# Minibinder substitutions against an HNH endonuclease

A tryptophan on a helix of the target, an HNH endonuclease, is the landmark of the site covered by this 81-residue helical minibinder. All structures here, and all effects on binding, are computed rather than measured.

Target sequence: MSAEFTTEALRLMRERSGGLCEVQWPSVCQGSGSQLVGHHRRPRGSGGTKRHSSRLAANGLMACTWCHSFLETGERGDARELGFIVDQNQEPADVAVFYRHEYKVLLCDDGSLVAA

Starting binder, the initial lead: SQAARRELHKKRQEFIEANPELKEKFKELDEAFKEAEKMPKKERRAELKKVFAELKKAMDVVVKGVPNPDFYEAEYKKLAQ

Structure prediction before any mutation:
Amino acid sequence: MSAEFTTEALRLMRERSGGLCEVQWPSVCQGSGSQLVGHHRRPRGSGGTKRHSSRLAANGLMACTWCHSFLETGERGDARELGFIVDQNQEPADVAVFYRHEYKVLLCDDGSLVAA
Amino acid sequence: SQAARRELHKKRQEFIEANPELKEKFKELDEAFKEAEKMPKKERRAELKKVFAELKKAMDVVVKGVPNPDFYEAEYKKLAQ
């Protein structure tokens, strides 16, 4: 369970994803074949940050376990450039992400997507 | 686009299932992934990097057999490079 996302944020993220990985990293993603987990774009940090935006839908991506593990262990520079990882000094809603490796969007805390 | 992505994943799974050696390779990779995640943090990171390197090789075969849509490739190249 992604204890840091609010219940509403998780609901919005799951609805937005439609059961498909929202990362879909090339040559890593296994599609919808595994249980999706909530990826925090801006990491929670040591000691459990209390910044409210970290718990909201703009900070979250539903990811297959392969993509989620890759974002935590692989080349993080590319992930950051494409918006799958957000720096601690940025707001997730202000950082575009290369959604499903198809197009750039801004994620909104109401669960919507806006073209970037 | 979700529909297109679902269809792409379906076709890729069918391609894997139609190729026994490839199917076995993905089974081996899934097992290696699970084993790597049980390791202590330092060993785990190194092992996952090896698993991902092997996964990328196997996925190169899959992508050759069932390519990305043209829009996806063009946008990816533009943004990733």

## D to E at position 30

The mutant with D to E at position 30 has predicted binding on par with the current lead. Either acid on helix 2 only grazes target W66, so the extra methylene adds no evident contact. D30 stays.

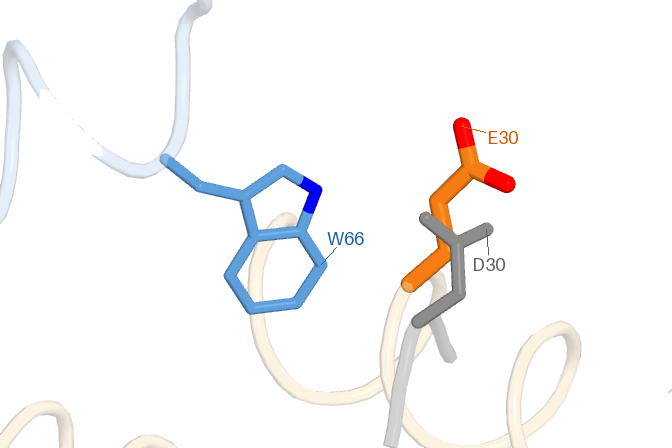
D to E at position 30 beside target W66, with the old side chain gray, the new one orange and the target blue. Throughout, dashed lines are the polar contacts of just the one model drawn; the text follows the consensus of the predictions, so the two can differ.

## F to L at position 52

With F to L at position 52, the binder is predicted to underperform the current lead. On helix 3, F52 rests against target V28, W66, S69 and F70. The mutant cannot be placed reliably, but leucine is probably too small to span this patch.

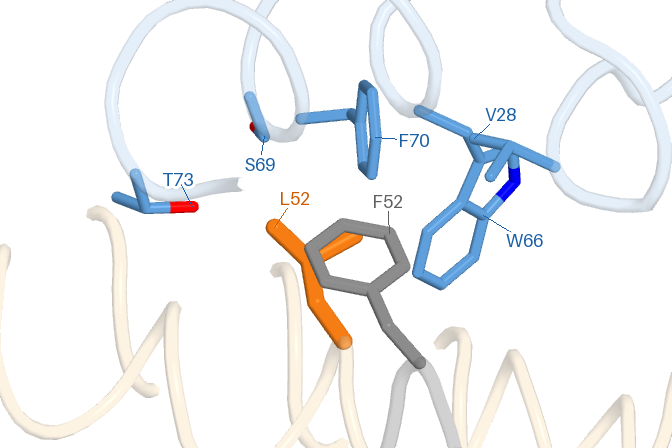
F to L at position 52, with target V28, W66, S69 and F70.

## R to E at positions 5 and 6

For this binder, R to E at positions 5 and 6 is expected to hinder binding. On helix 1, R5 forms a salt bridge with target E102 and hydrogen bonds to Q24 and the R100 backbone. Binder R6 bonds to the target's G18 backbone. The mutant's pose is uncertain, but glutamates cannot donate these bonds and may repel E102.

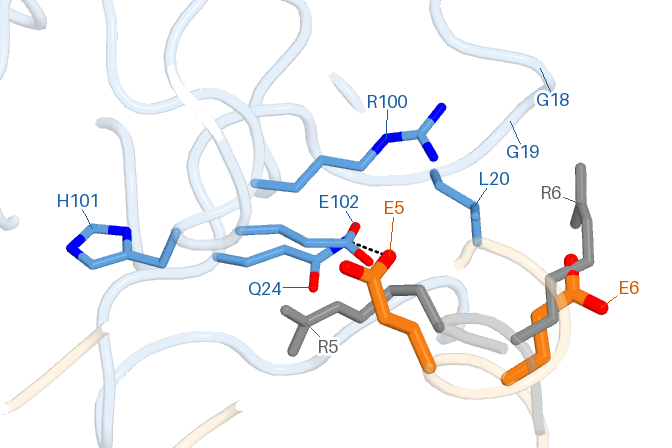
R to E at positions 5 and 6, with target G18, Q24, R100 and E102.

## L to F at position 55

The mutant with L to F at position 55 has weaker predicted binding than the current lead. L55, on helix 3, lies against target V28 and W66. No dependable pose emerges, though a rigid ring may crowd a space that suits leucine.

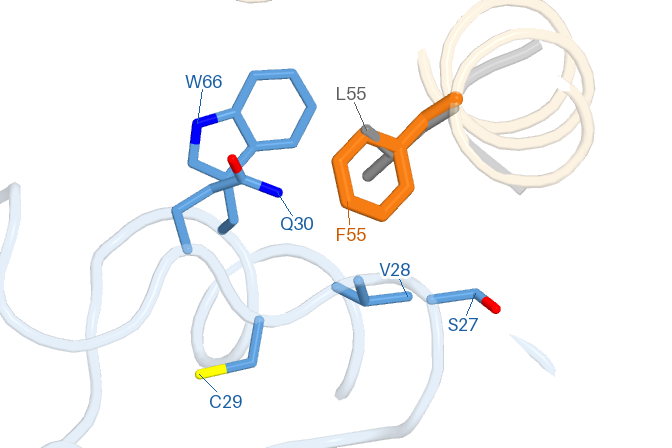
L to F at position 55, overlaid on the earlier pose, with target V28 and W66.

## R to D at position 5, M to S at position 59

With R to D at position 5 and M to S at position 59, the binder is predicted to trail the current lead. Aspartate cannot form a salt bridge with target E102, and serine may fall short of target S27, which M59 touches. The pose is unresolved, and either substitution could be responsible.

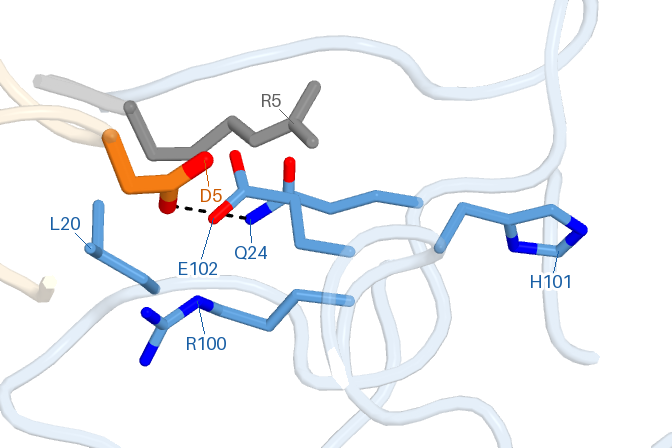
R to D at position 5, with target Q24, R100 and E102.

## F to A at position 33

Here, F to A at position 33 hinders modelled binding. F33, on helix 2, covers target T65, W66 and S69. Alanine presumably leaves that surface bare, although the mutant's placement is unclear.

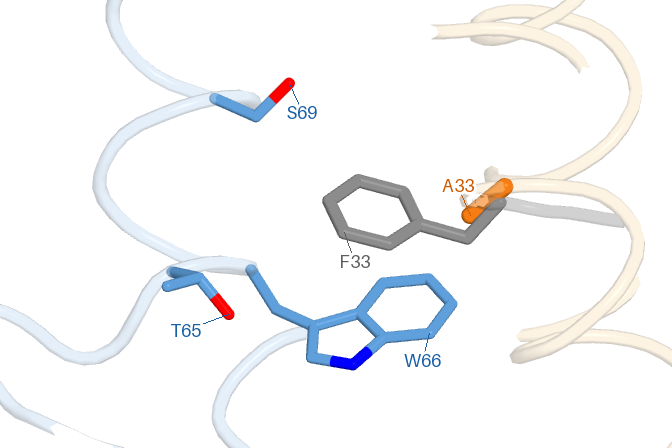
F to A at position 33, overlaid on the earlier pose, with target T65, W66 and S69.

## V to I at position 51, M to K at position 59

The mutant with V to I at position 51 and M to K at position 59 has weaker computed binding than the current lead. V51 meets target W66, and M59 meets target S27. Without a trustworthy pose, added bulk at the first and charge at the second are both possible causes.

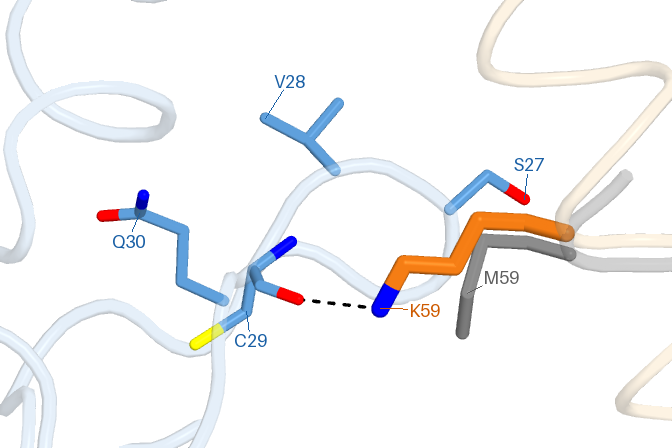
M to K at position 59, with target S27 and V28.

## E to Q at position 37, K to F at position 49

With E to Q at position 37 and K to F at position 49, the binder is expected to perform like the current lead. Q37 keeps the hydrogen bond to target S69, suggesting that it needs no charge. F49 settles against target T73 and G74, whereas K49 only brushes T73. The added contact brings no net gain, and neither substitution is kept.

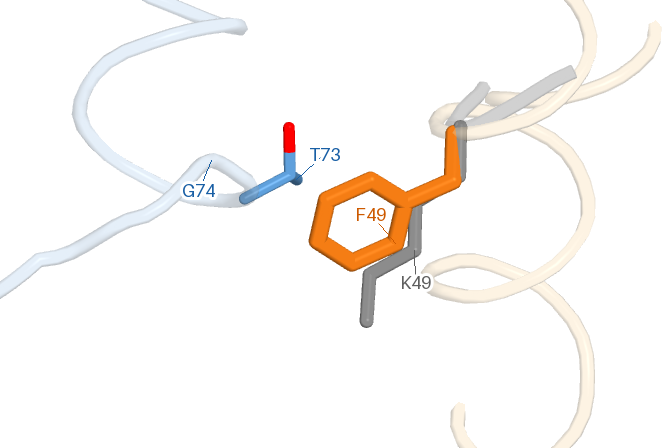
K to F at position 49, with target T73 and G74.

## R to K at position 5, F to V at position 52

Together, R to K at position 5 and F to V at position 52 hinder predicted binding. Lysine keeps the charge but may not reproduce arginine's bonds to target Q24, R100 and E102. Valine offers less surface to target W66 and F70. The pose is uncertain and the effects cannot be separated.

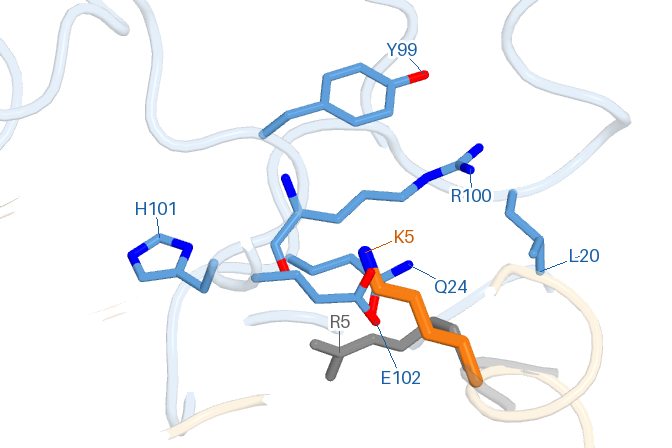
R to K at position 5, overlaid on the earlier pose, with target Q24, R100 and E102.

## F to L at position 33

The mutant with F to L at position 33 has stronger predicted binding than the current lead, and replaces it. L33 keeps target T65 and W66 but gives up S69. Binder L29 now meets W66, binder D30 hydrogen bonds to it, and binder F52 reaches target T73. Leucine may let its neighbors settle closer while retaining nonpolar cover that alanine lacks.

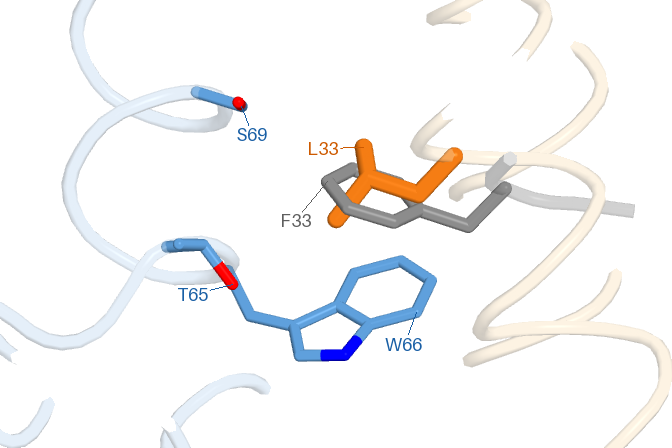
F to L at position 33, with target T65, W66 and S69.

## F to D at position 52

With F to D at position 52, the binder is predicted to fall far behind the current lead. In the lead, F52 contacts target W66, S69, F70 and T73. The mutant has no clear pose, but aspartate probably both loses that packing and buries a charge.

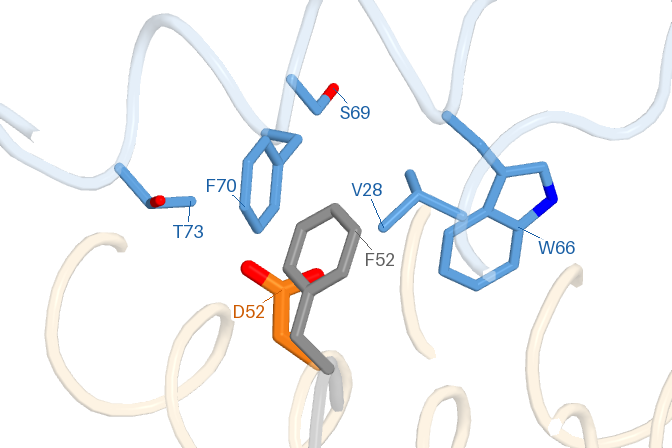
F to D at position 52, overlaid on the earlier pose, with target W66, S69, F70 and T73.

## L to I at position 48, F to R at position 71

For this binder, L to I at position 48 with F to R at position 71 hinders computed binding. L48 leans on target T73, while loop residue F71 skims target E102. The mutant is not reliably placed, and these contacts do not explain the loss.

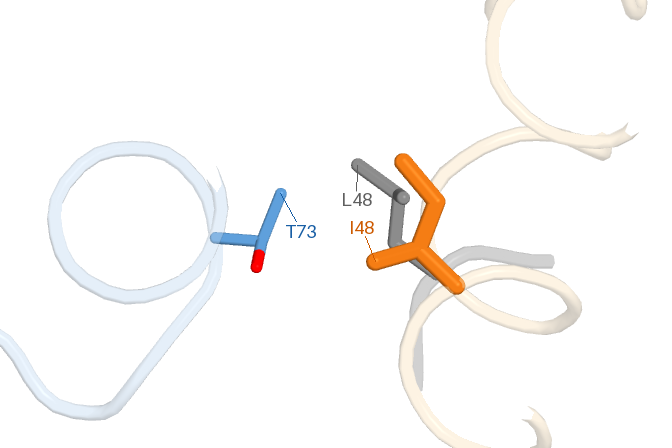
L to I at position 48, with target T73.

## V to D at position 51

The mutant with V to D at position 51 has weaker modelled binding than the current lead. V51 gives target W66 a nonpolar neighbor. A carboxylate there would likely be costly to strip of water, though its placement is unknown.

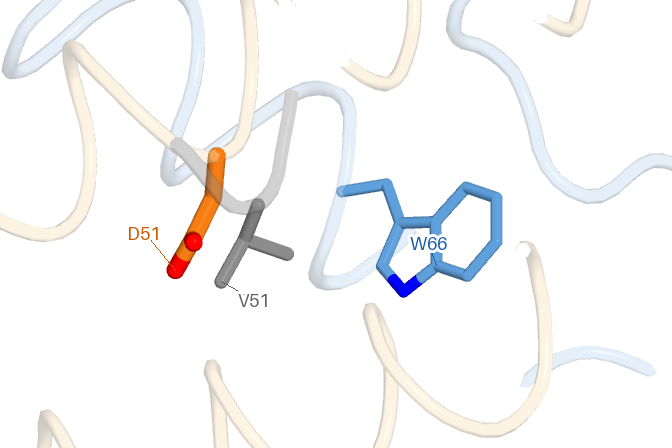
V to D at position 51, with target W66.

## L to E at position 29

With L to E at position 29, the binder is expected to underperform the current lead by a wide margin. L29, on helix 2, also lies against target W66. The new pose is unresolved, but charge again seems unsuited to the nonpolar shell around this ring.

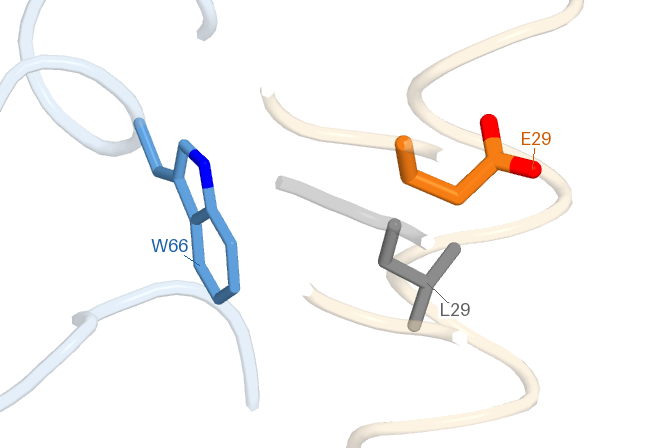
L to E at position 29, with target W66.

## V to Y at position 51, Y to I at position 76

Combining V to Y at position 51 with Y to I at position 76 greatly hinders predicted binding. Y51 may crowd target W66. On helix 4, Y76 contacts target F98 and H101 and hydrogen bonds to target D78, a bond isoleucine's side chain cannot make. No reliable pose emerges, and either substitution may contribute.

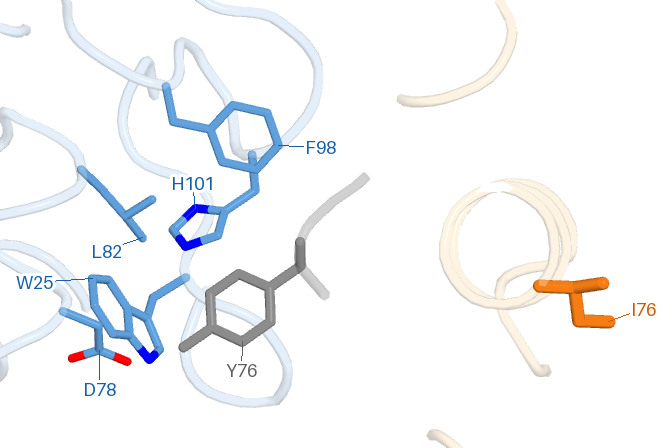
Y to I at position 76, overlaid on the earlier pose, with target D78, F98 and H101.

## D to E at position 30, K to N at position 49

The mutant with D to E at position 30 and K to N at position 49 has stronger predicted binding and becomes the current lead. E30 only grazes target W66, losing D30's hydrogen bond. N49 brushes target T73, where K49 has no steady contact, and binder L33 loses target T65. These contacts do not explain the gain. E30 alone is neutral in the starting binder, but that background differs, so N49 cannot take sole credit.

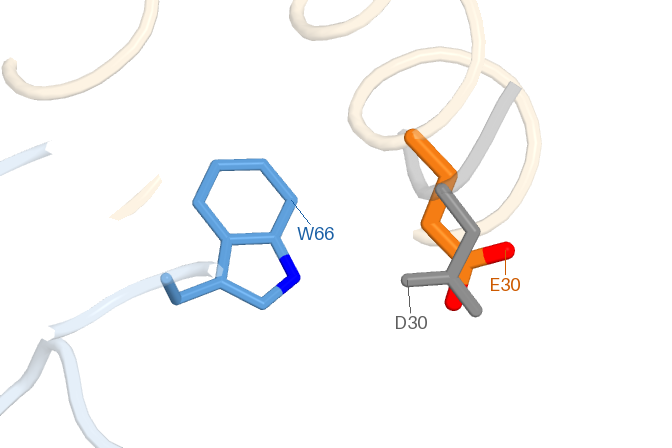
D to E at position 30, with target W66.

## Q to E at position 2, V to N at position 63

With Q to E at position 2 and V to N at position 63, the binder is predicted to far outperform the current lead, and both are kept. E2 retains contact with target L20 and R100 and adds a salt bridge to R100. N63 hydrogen bonds to target S27, which V63 hardly reaches. Both plausibly help by giving a polar residue a partner.

Elsewhere, the binder's S1 backbone bonds to target E102, binder H9 meets target C29, and binder R45 meets target G74. Binder R5 loses its hydrogen bond to target Q24.

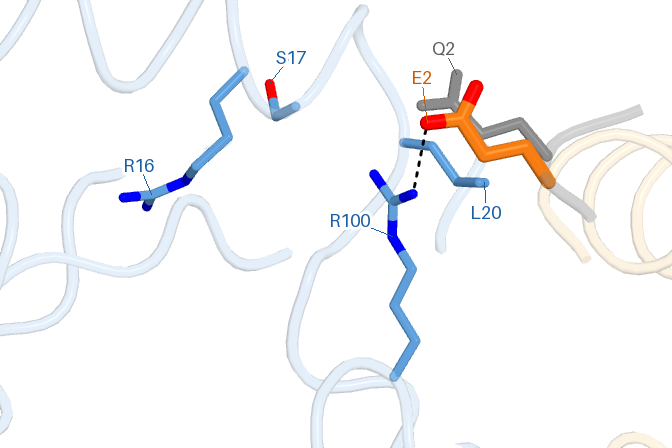
Q to E at position 2, with target L20 and R100.

## The resulting design

The best design carries E2, E30, L33, N49 and N63, and its predicted binding is far stronger than the starting binder's. Its interface is modelled with confidence, and in this complex E30 does hydrogen bond to target W66.

Final sequence: SEAARRELHKKRQEFIEANPELKEKFKELEEALKEAEKMPKKERRAELNKVFAELKKAMDVVNKGVPNPDFYEAEYKKLAQ

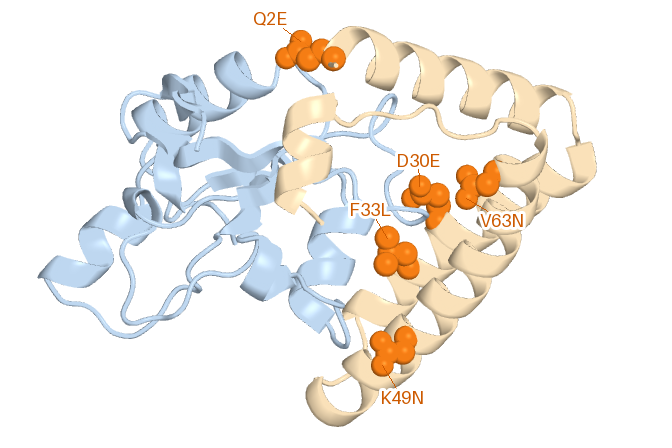
The whole final complex, with the target pale blue, the binder pale orange and the substituted side chains as orange spheres.

## What this target wants

The predictions favor a fitted nonpolar shell around target W66: leucines at binder positions 29, 33 and 55, valine at 51 and phenylalanine at 52. Size matters, as leucine beats both alanine and phenylalanine at 33, while shrinking 52 or enlarging 55 is unfavorable.

Beyond that shell, they favor matched polar partners: binder R5 with target E102 and, tested only together, binder E2 with target R100 and binder N63 with target S27. Keeping binder R6 by target G18 and binder Y76 by target F98 also looks preferable, though that evidence, like the evidence for R5, comes from double mutants.

They disfavor acids at positions 29, 51 and 52, and reversing the charges at 5 and 6.